The target was the damage-control phosphatase ARMT1-like metal-binding domain-containing protein from Erysipelotrichales.

Target sequence: MSINASYHRRQIAAVLYLCDNCGEIVLDKLLILQLQKHFPHLQITVMVRGGEVLNDATMRDVRQIHLDEVCPCTSSQVPLAGCDLRHIGEDARALLASSDMIIAKGQANFESLYGCGLPIYYLLLCKCDYFCEQFRMHHLKGIFAYEKTLEISSAK

Starting binder: MKPLIINVEDFNPKILDNYDLSEEEKEIKKIIIDVAKLYEKFAKENLEDYPDKDEEIKDAQEFAKKYLKKIEKEQ

Predicted complex (target, then binder):
Amino acid sequence: MSINASYHRRQIAAVLYLCDNCGEIVLDKLLILQLQKHFPHLQITVMVRGGEVLNDATMRDVRQIHLDEVCPCTSSQVPLAGCDLRHIGEDARALLASSDMIIAKGQANFESLYGCGLPIYYLLLCKCDYFCEQFRMHHLKGIFAYEKTLEISSAK
Amino acid sequence: MKPLIINVEDFNPKILDNYDLSEEEKEIKKIIIDVAKLYEKFAKENLEDYPDKDEEIKDAQEFAKKYLKKIEKEQ
């Protein structure tokens, strides 16, 4: 029997799901249910904004769609768009730092987190001309990006 | 200000994934991308400027319902 002790791969267990706007959390719920179905060992926690800002999801919205019946839900502890590690609450920051995988929705989370080096998978739509140019994508095209292999260059 | 050029995948990637991902991460990515296509479809088919969050959530719930019915019909 061959034992592969040198290459014990760390299994993903703690997943943090950073929501964006309130409409999308309905679809976030579907995605979380699919992840739980296919990977029942995942411990998924949802994080929403700590107060009302734009149309971003808050705990009120979480309860309205019963997302809190699917998995634990918490907040960034601040009423700010994005998830800037310098501004979110201490408990929220600790949760990001300790997660095996982070799924981050939307442009504001991307802008505030990109470059931070955490294991983040970004899911966003190209909604403005600036980001459509930056991503080389058409308007409203869906974007998937992984923080640890993300490559960004400046045009000269 | 110079634009940044960012190399990303769309939800329907055309190039083989060359990220250094574990097999489990690759399987999770596939599920994420398959379901994430719904975000693109919802944004294209619904209003982007809702008068309040309750209406936005209501439309998203109706959209999600149609998707679930379509899957049940196709099995």
């Amino acid at each position: 029997m061959s034992i592969n002790a040198s290459y014990h791969r760390r299994q993903i267990a703690a997943v943090l799901y950073l929501c964006d706007n309130c409409g999308e959390i309905v679809l976030d719920k579907l995605l979380i249910l699919q992840l739980q179905k296919h990977f029942p060992h995942l411990q998924i926690t949802v994080m929403v904004r700590g107060g009302e800002v734009l149309n971003d999801a808050t705990m009120r919205d979480v309860r309205q769609i019963h997302l809190d019946e699917v998995c634990p839900c918490t907040s960034s502890q601040v009423p700010l768009a994005g998830c800037d590690l310098r501004h979110i609450g201490e408990d929220a920051r600790a949760l990001l730092a300790s997660s095996d995988m982070i799924i981050a929705k939307g442009q504001a989370n991307f802008e505030s987190l990109y470059g931070c080096g955490l294991p983040i998978y970004y899911l966003l739509l190209c909604k403005c001309d600036y980001f459509c140019e930056q991503f080389r994508m058409h308007h409203l095209k869906g974007i998937f990006a992984y923080e640890k292999t993300l490559e960004i260059s400046s045009a000269k | 200000m110079k634009p940044l050029i960012i190399n990303v995948e769309d939800f329907n990637p055309k190039i083989l994934d060359n990220y250094d991902l574990s097999e489990e991460e690759k399987e999770i990515k596939k599920i994420i991308i398959d379901v994430a296509k719904l975000y693109e479809k919802f944004a294209k088919e619904n209003l982007e400027d809702y008068p309040d969050k309750d209406e936005e959530i209501k439309d998203a719930q109706e959209f999600a319902k149609k998707y679930l019915k379509k899957i049940e019909k196709e099995q």

All structures and binding outcomes here are computed predictions, unsupported by any affinity measurement.

## Round 1

The starting binder, the initial running best, received Leu4 to Val, Asn7 to Asp, Glu23 to Asp and Glu56 to Lys. Only Glu56, in helix 3, had substantial contacts, hydrogen-bonding to the target's Gly23 backbone and Asn55. The set was predicted to destabilize the complex and was dropped. Val4 reached target Thr149 and Asp7 paired with target Lys141, but Lys56 traded the old hydrogen bonds for one to Asn21, possibly a poor exchange.

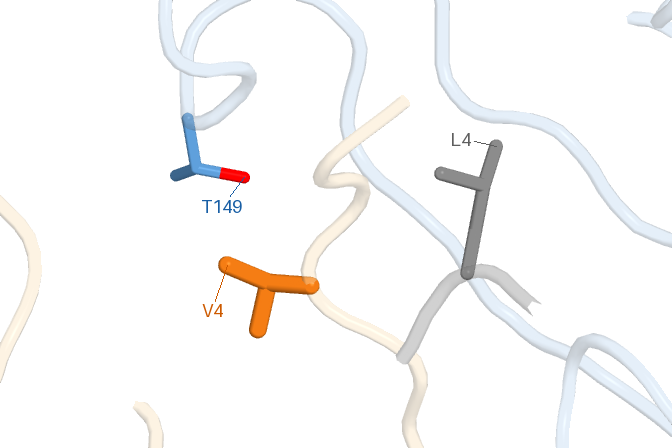
Leu4 to Val near target Thr149, with the old side chain gray, the new one orange and target residues blue. Only one of the repeated predictions is pictured each time, with dashes for its possible hydrogen bonds; the discussion ignores those that don't recur across predictions.

## Round 2

Glu27 to Tyr, Ile57 to Phe and Ala64 to Ser came next. Glu27 lay against target Phe39, Ile57 met Cys22 and Asp61, and Ala64 made only glancing contact. Predicted stability fell. Phe57 added target Ile25, Val26 and Gln64, so the contacts offered no clear explanation.

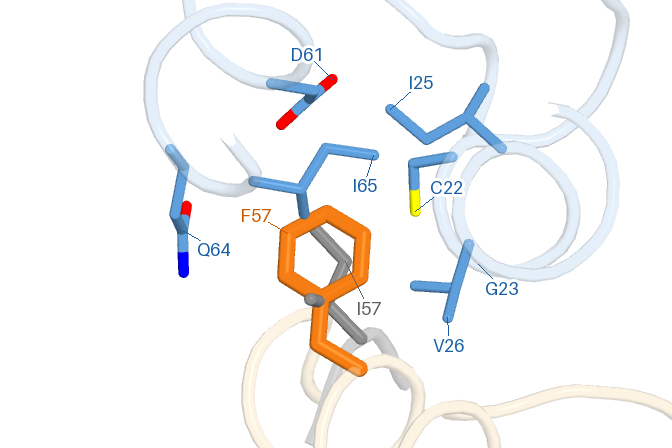
Ile57 to Phe with target Cys22, Ile25, Val26, Asp61 and Gln64.

## Round 3

Helix 2 received Ile31 to Val, Leu38 to Tyr and Ala43 to Leu. Ile31 touched target Leu35, His38 and Phe39, Leu38 grazed Leu27 and Leu30, and Ala43 met Leu140. Predicted stability was essentially unchanged, and the starting design stayed. Val31 kept its partners, while Leu43 also reached target Leu125 and Lys127 without evident net benefit.

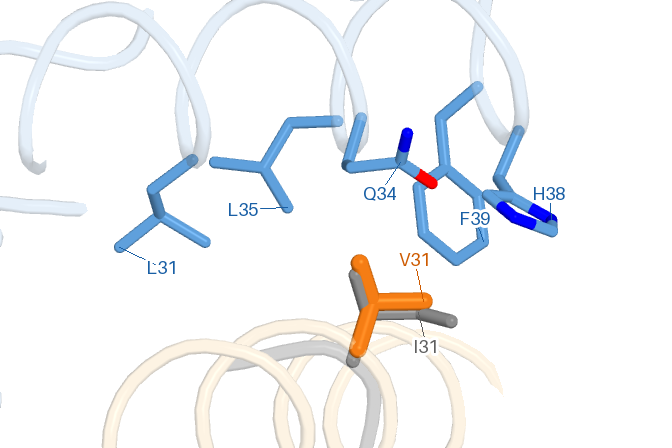
Ile31 to Val with target Gln34, Leu35, His38 and Phe39.

## Round 4

The mutations were Glu9 to Lys, away from the interface, Tyr39 to Met and Glu56 to Ala. Tyr39, in helix 2, hydrogen-bonded to target Tyr17 and Asp28 and lay against Glu24, Leu27 and Lys105. Together they were predicted to destabilize the complex. Met39 retained only Leu27 and Lys105, perhaps filling the site less well than a ring, and Ala56 made no hydrogen bonds.

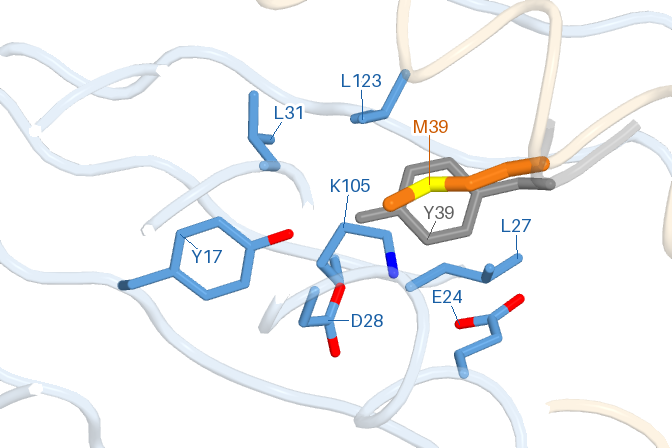
Tyr39 to Met with target Tyr17, Glu24, Leu27, Asp28 and Lys105.

## Round 5

Phe11 to Pro accompanied Leu21 to Phe and Phe63 to Lys. Phe11 had no lasting contact, loop residue Leu21 touched target Tyr121 and Tyr146, and Phe63 covered Leu27. The modelled complex became less stable. Phe21 lost Tyr121 and Lys63 lost Leu27, suggesting a cost in nonpolar packing.

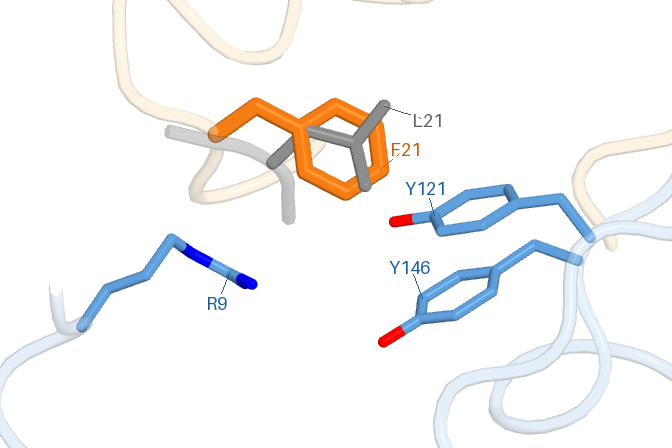
Leu21 to Phe with target Arg9, Tyr121 and Tyr146.

## Round 6

Tyr19, which touched target Thr149, changed to Leu, alongside Tyr39 to Arg and Ile57 to Arg at the sites described above. A large destabilization was predicted, and the binder shifted. Arg39 formed a salt bridge with target Glu24 but sat near the positive Lys127, while Arg57 touched only Ile65. Charge may have suited these partly nonpolar sites poorly.

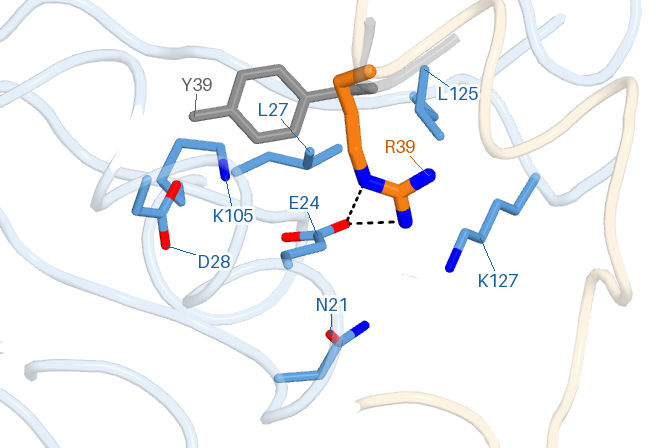
Tyr39 to Arg with target Glu24, Leu27, Leu125 and Lys127.

## Round 7

This round combined Tyr19 to Asn, Glu40 to Leu, Lys53 to Leu and Glu56 to Lys. Glu40 formed a salt bridge with target Lys141, and Lys53 did so with Glu52 and Asp61. The combination was predicted to destabilize the complex severely. No reliable binding arrangement emerged, so blaming the removed charge pairs remained conjecture.

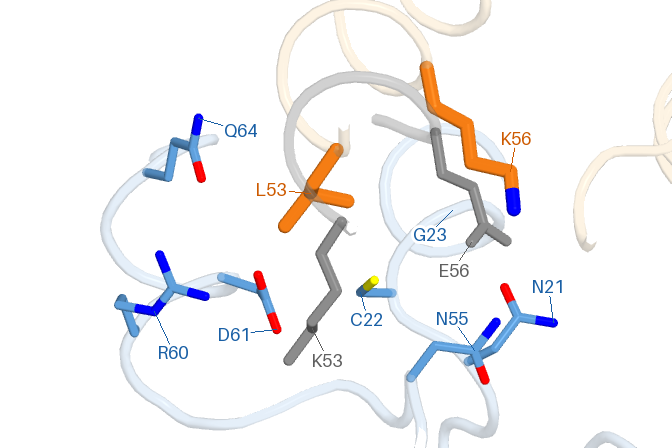
Lys53 to Leu and Glu56 to Lys near target Cys22, Gly23, Asn55 and Asp61.

## Round 8

Ile28 to Leu, Ile32 to Leu and Leu38 to Asp all fell in helix 2. Ile28 touched target Phe39 and Met101, Ile32 sat among Leu31, Ile103, Leu123 and Phe144, and Leu38 was peripheral. The prediction was a less stable complex. Both new leucines kept the same partners, so subtle shape differences, or the charge of Asp38 beside target Leu27, may have mattered.

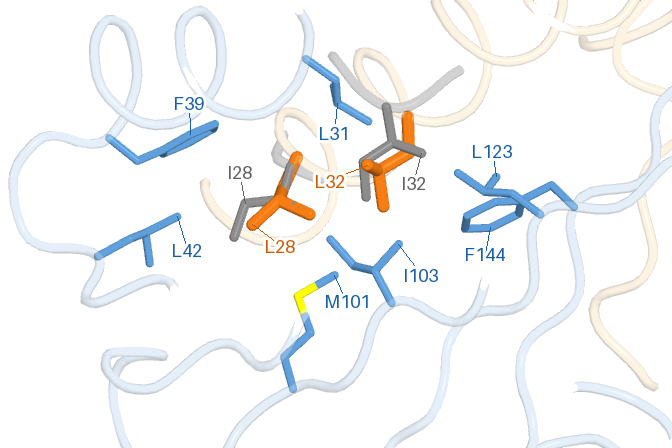
Ile32 to Leu and Ile28 to Leu with target Leu31, Phe39, Met101, Ile103 and Phe144.

## Round 9

Lys2 to Tyr and Asn7 to His altered residues without lasting contacts, while Ile32 to Trp altered the occupant of that hydrophobic pocket. These mutations were predicted to destabilize the complex. Trp32 exchanged target Leu123 for Tyr121 and the binder moved, suggesting that the indole was too bulky.

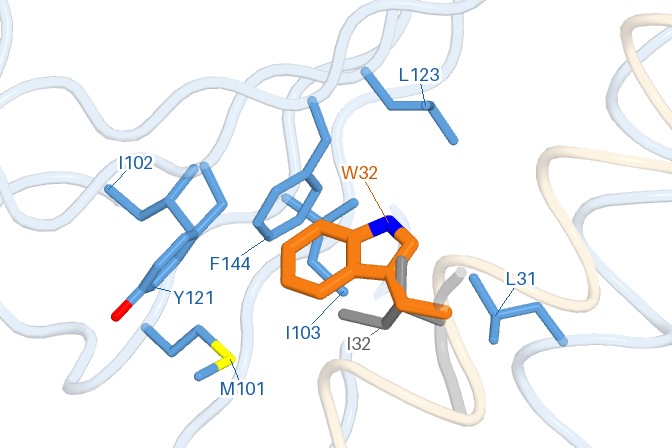
Ile32 to Trp with target Leu31, Ile103, Tyr121, Leu123 and Phe144.

## Round 10

The still unchanged binder received Lys29 to Phe, Tyr39 to Phe, Phe42 to Leu and Glu48 to Gly. Lys29 touched target Phe144, Tyr39 bonded to Tyr17 and Asp28, Phe42 met Leu27, and Glu48 was free. The set was predicted to stabilize the complex and became the running best. Phe29 added target Met101 and Tyr121, while Phe39 lost the hydrogen bonds but gained Leu123. Aromatic packing probably helped, although no mutation was tested alone.

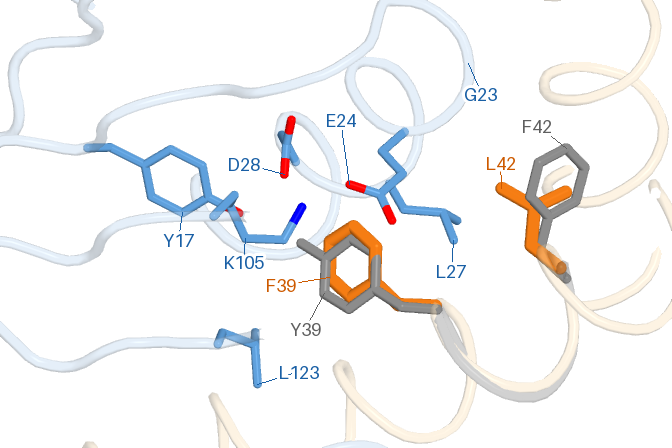
Tyr39 to Phe and Phe42 to Leu with target Glu24, Leu27, Asp28, Lys105 and Leu123.

## Round 11

Leu4 to Phe, Ser22 to Thr and Ile57 to Phe followed. Leu4 now lay against target Phe144 and Tyr146, Ser22 was free, and Ile57 still met Cys22 and Asp61. Predicted stability rose, and all three were carried forward. Phe4 added target Tyr121 and Ala145, and Phe57 covered Gly23, Ile25, Val26 and Ile65. Both rings plausibly buried more surface, though round 2 showed that Phe57 guaranteed no gain.

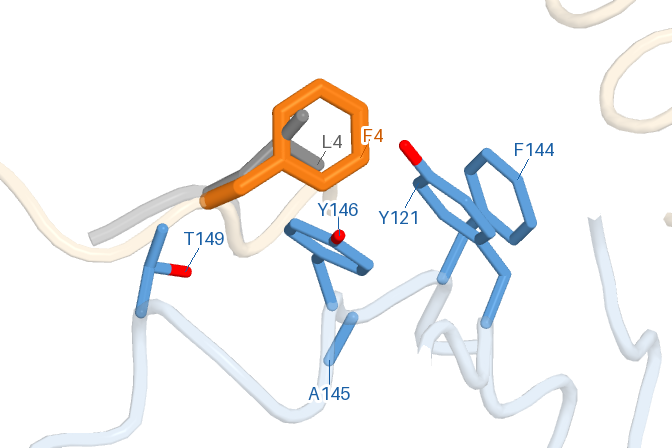
Leu4 to Phe with target Tyr121, Phe144, Ala145 and Tyr146.

## Round 12

Phe4 to Leu was tried with Met1 to Ile and Asp54 to Gln. Besides the ring contacts just described, Met1 touched target Thr149 and Asp54 grazed Gln64. The modelled complex was greatly destabilized, and the running best stood. Leu4 kept its backbone hydrogen bonds but lost Tyr121 and Ala145, again suggesting that the ring mattered. Gln54 bonded to target Gln64, but binder Lys53 no longer did.

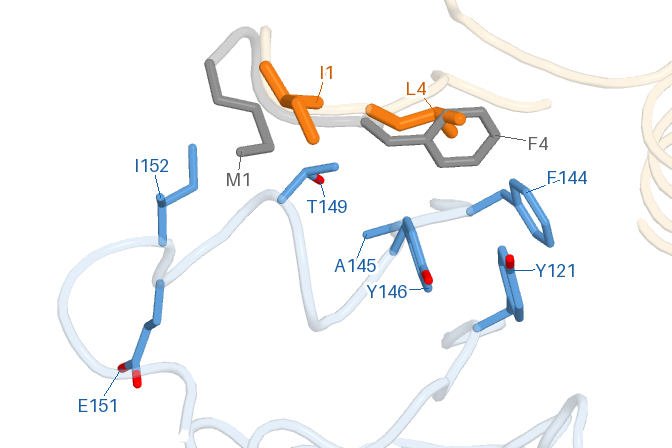
Phe4 to Leu and Met1 to Ile with target Tyr121, Phe144, Tyr146 and Thr149.

## Round 13

The mutations were Glu9 to His, Glu25 to Gln, Phe57 to Asn and Gln75 to Glu. Only Phe57, on its largely nonpolar patch, had substantial contact. The set was predicted to destabilize the complex. Asn57 hydrogen-bonded to target Gly23 and Asp61 but abandoned Ile25 and Val26, and the polar bonds probably failed to repay that loss.

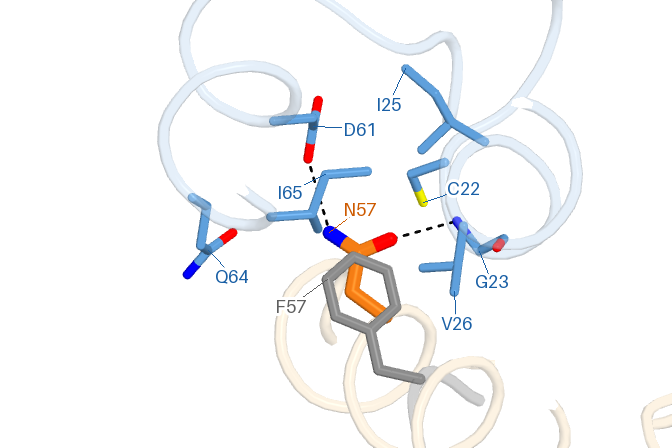
Phe57 to Asn with target Gly23, Ile25, Val26, Asp61 and Ile65.

## Round 14

Ile5 to Glu and Val8 to Arg changed the binder's short strand and adjoining loop, alongside the peripheral Lys44 to Glu. Ile5 touched target Leu150, while Val8 lay against Ile143 and paired its backbone with Gly142. Predicted stability dropped sharply. Arg8 lost contact, Glu5 moved to target Met137, His138 and Lys141, and the backbone pairing slipped. The nonpolar side chains had probably held the strand in register.

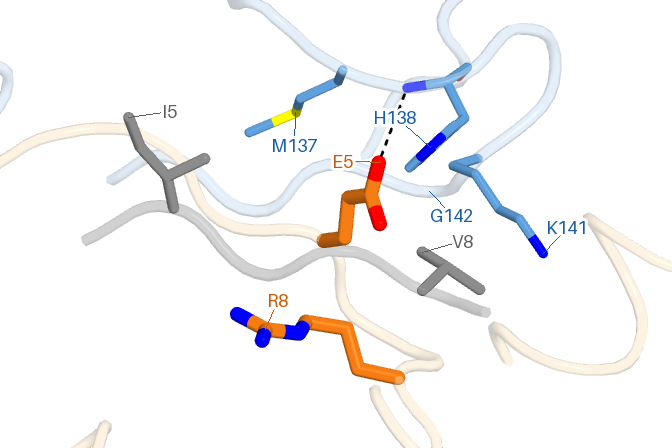
Ile5 to Glu and Val8 to Arg with target Met137, His138, Lys141 and Gly142.

## Round 15

Val8 to Ile joined Ile28 to Met and Glu56 to Ala. Val8 adjoined target Gly142 and Ile143, Ile28 touched Phe39 and Met101, and Glu56 now merely rested on Gly23. The set was predicted to stabilize the complex and became the running best. Ile8 and Ala56 kept those contacts, while the longer, flexible Met28 also reached target Ile12 and Leu42, a plausible source of the gain. Unlike in round 4, Glu56 had no hydrogen bonds to lose.

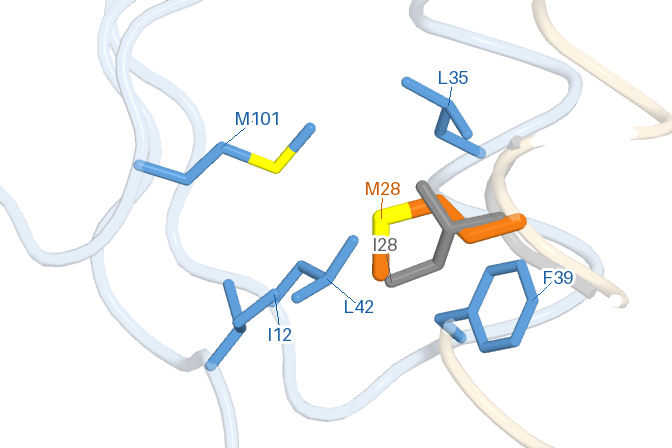
Ile28 to Met with target Ile12, Phe39, Leu42 and Met101.

## Round 16

Met1 to Gln, Gly48 to Gln, Ala56 to Glu and Tyr67 to Gln were combined. Met1 touched target Thr149, Gly48 grazed Leu140, Ala56 met Gly23, and Tyr67 covered Leu30 and Gln34. A much less stable complex was predicted. Glu56 bonded to target Asn55, but none of the glutamines held a contact, so lost packing near the binder's ends was a likely cause.

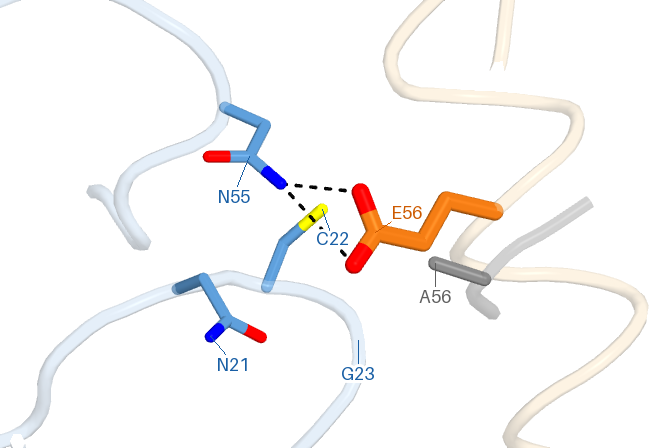
Ala56 to Glu with target Asn21, Cys22, Gly23 and Asn55.

## What the predictions favored

The best design came from round 15 and was predicted to form a far more stable complex than the starting binder.

Final binder: MKPFIINIEDFNPKILDNYDLTEEEKEMFKIIIDVAKLFEKLAKENLGDYPDKDEAFKDAQEFAKKYLKKIEKEQ

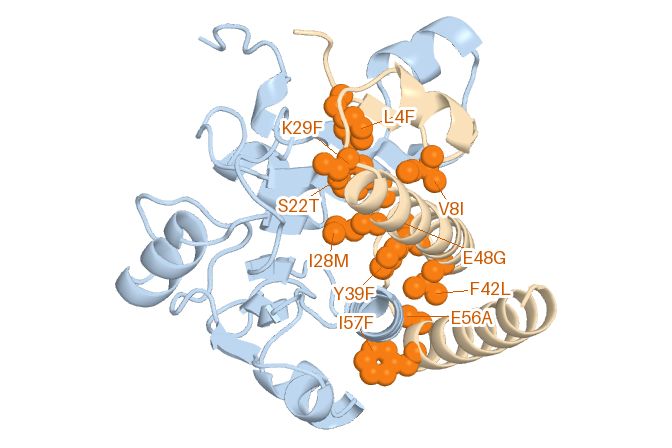
The final complex, with the target pale blue, the binder pale orange and side chains that differ from the start as orange spheres.

Because mutations came in groups, individual preferences remained inferences. The predictions favored an aromatic ring at binder position 4, against target Tyr121 and Tyr146, and nonpolar residues at 5 and 8 supporting backbone pairing along target Gly142 to Tyr146. In helix 2, they favored Met28 reaching target Ile12 and Leu42, Phe29 and the compact Ile32 against target Phe144, and Phe39 beside target Leu27 and Leu123. In helix 3, the favored arrangement had Lys53 paired with target Asp61, a small residue at 56, Phe57 over target Ile25 and Val26, and Tyr67 on target Leu30.

The predictions disfavored charge at binder positions 5, 8, 39 and 57, tryptophan at 32, and trading nonpolar packing for polar side chains, even when these made new hydrogen bonds.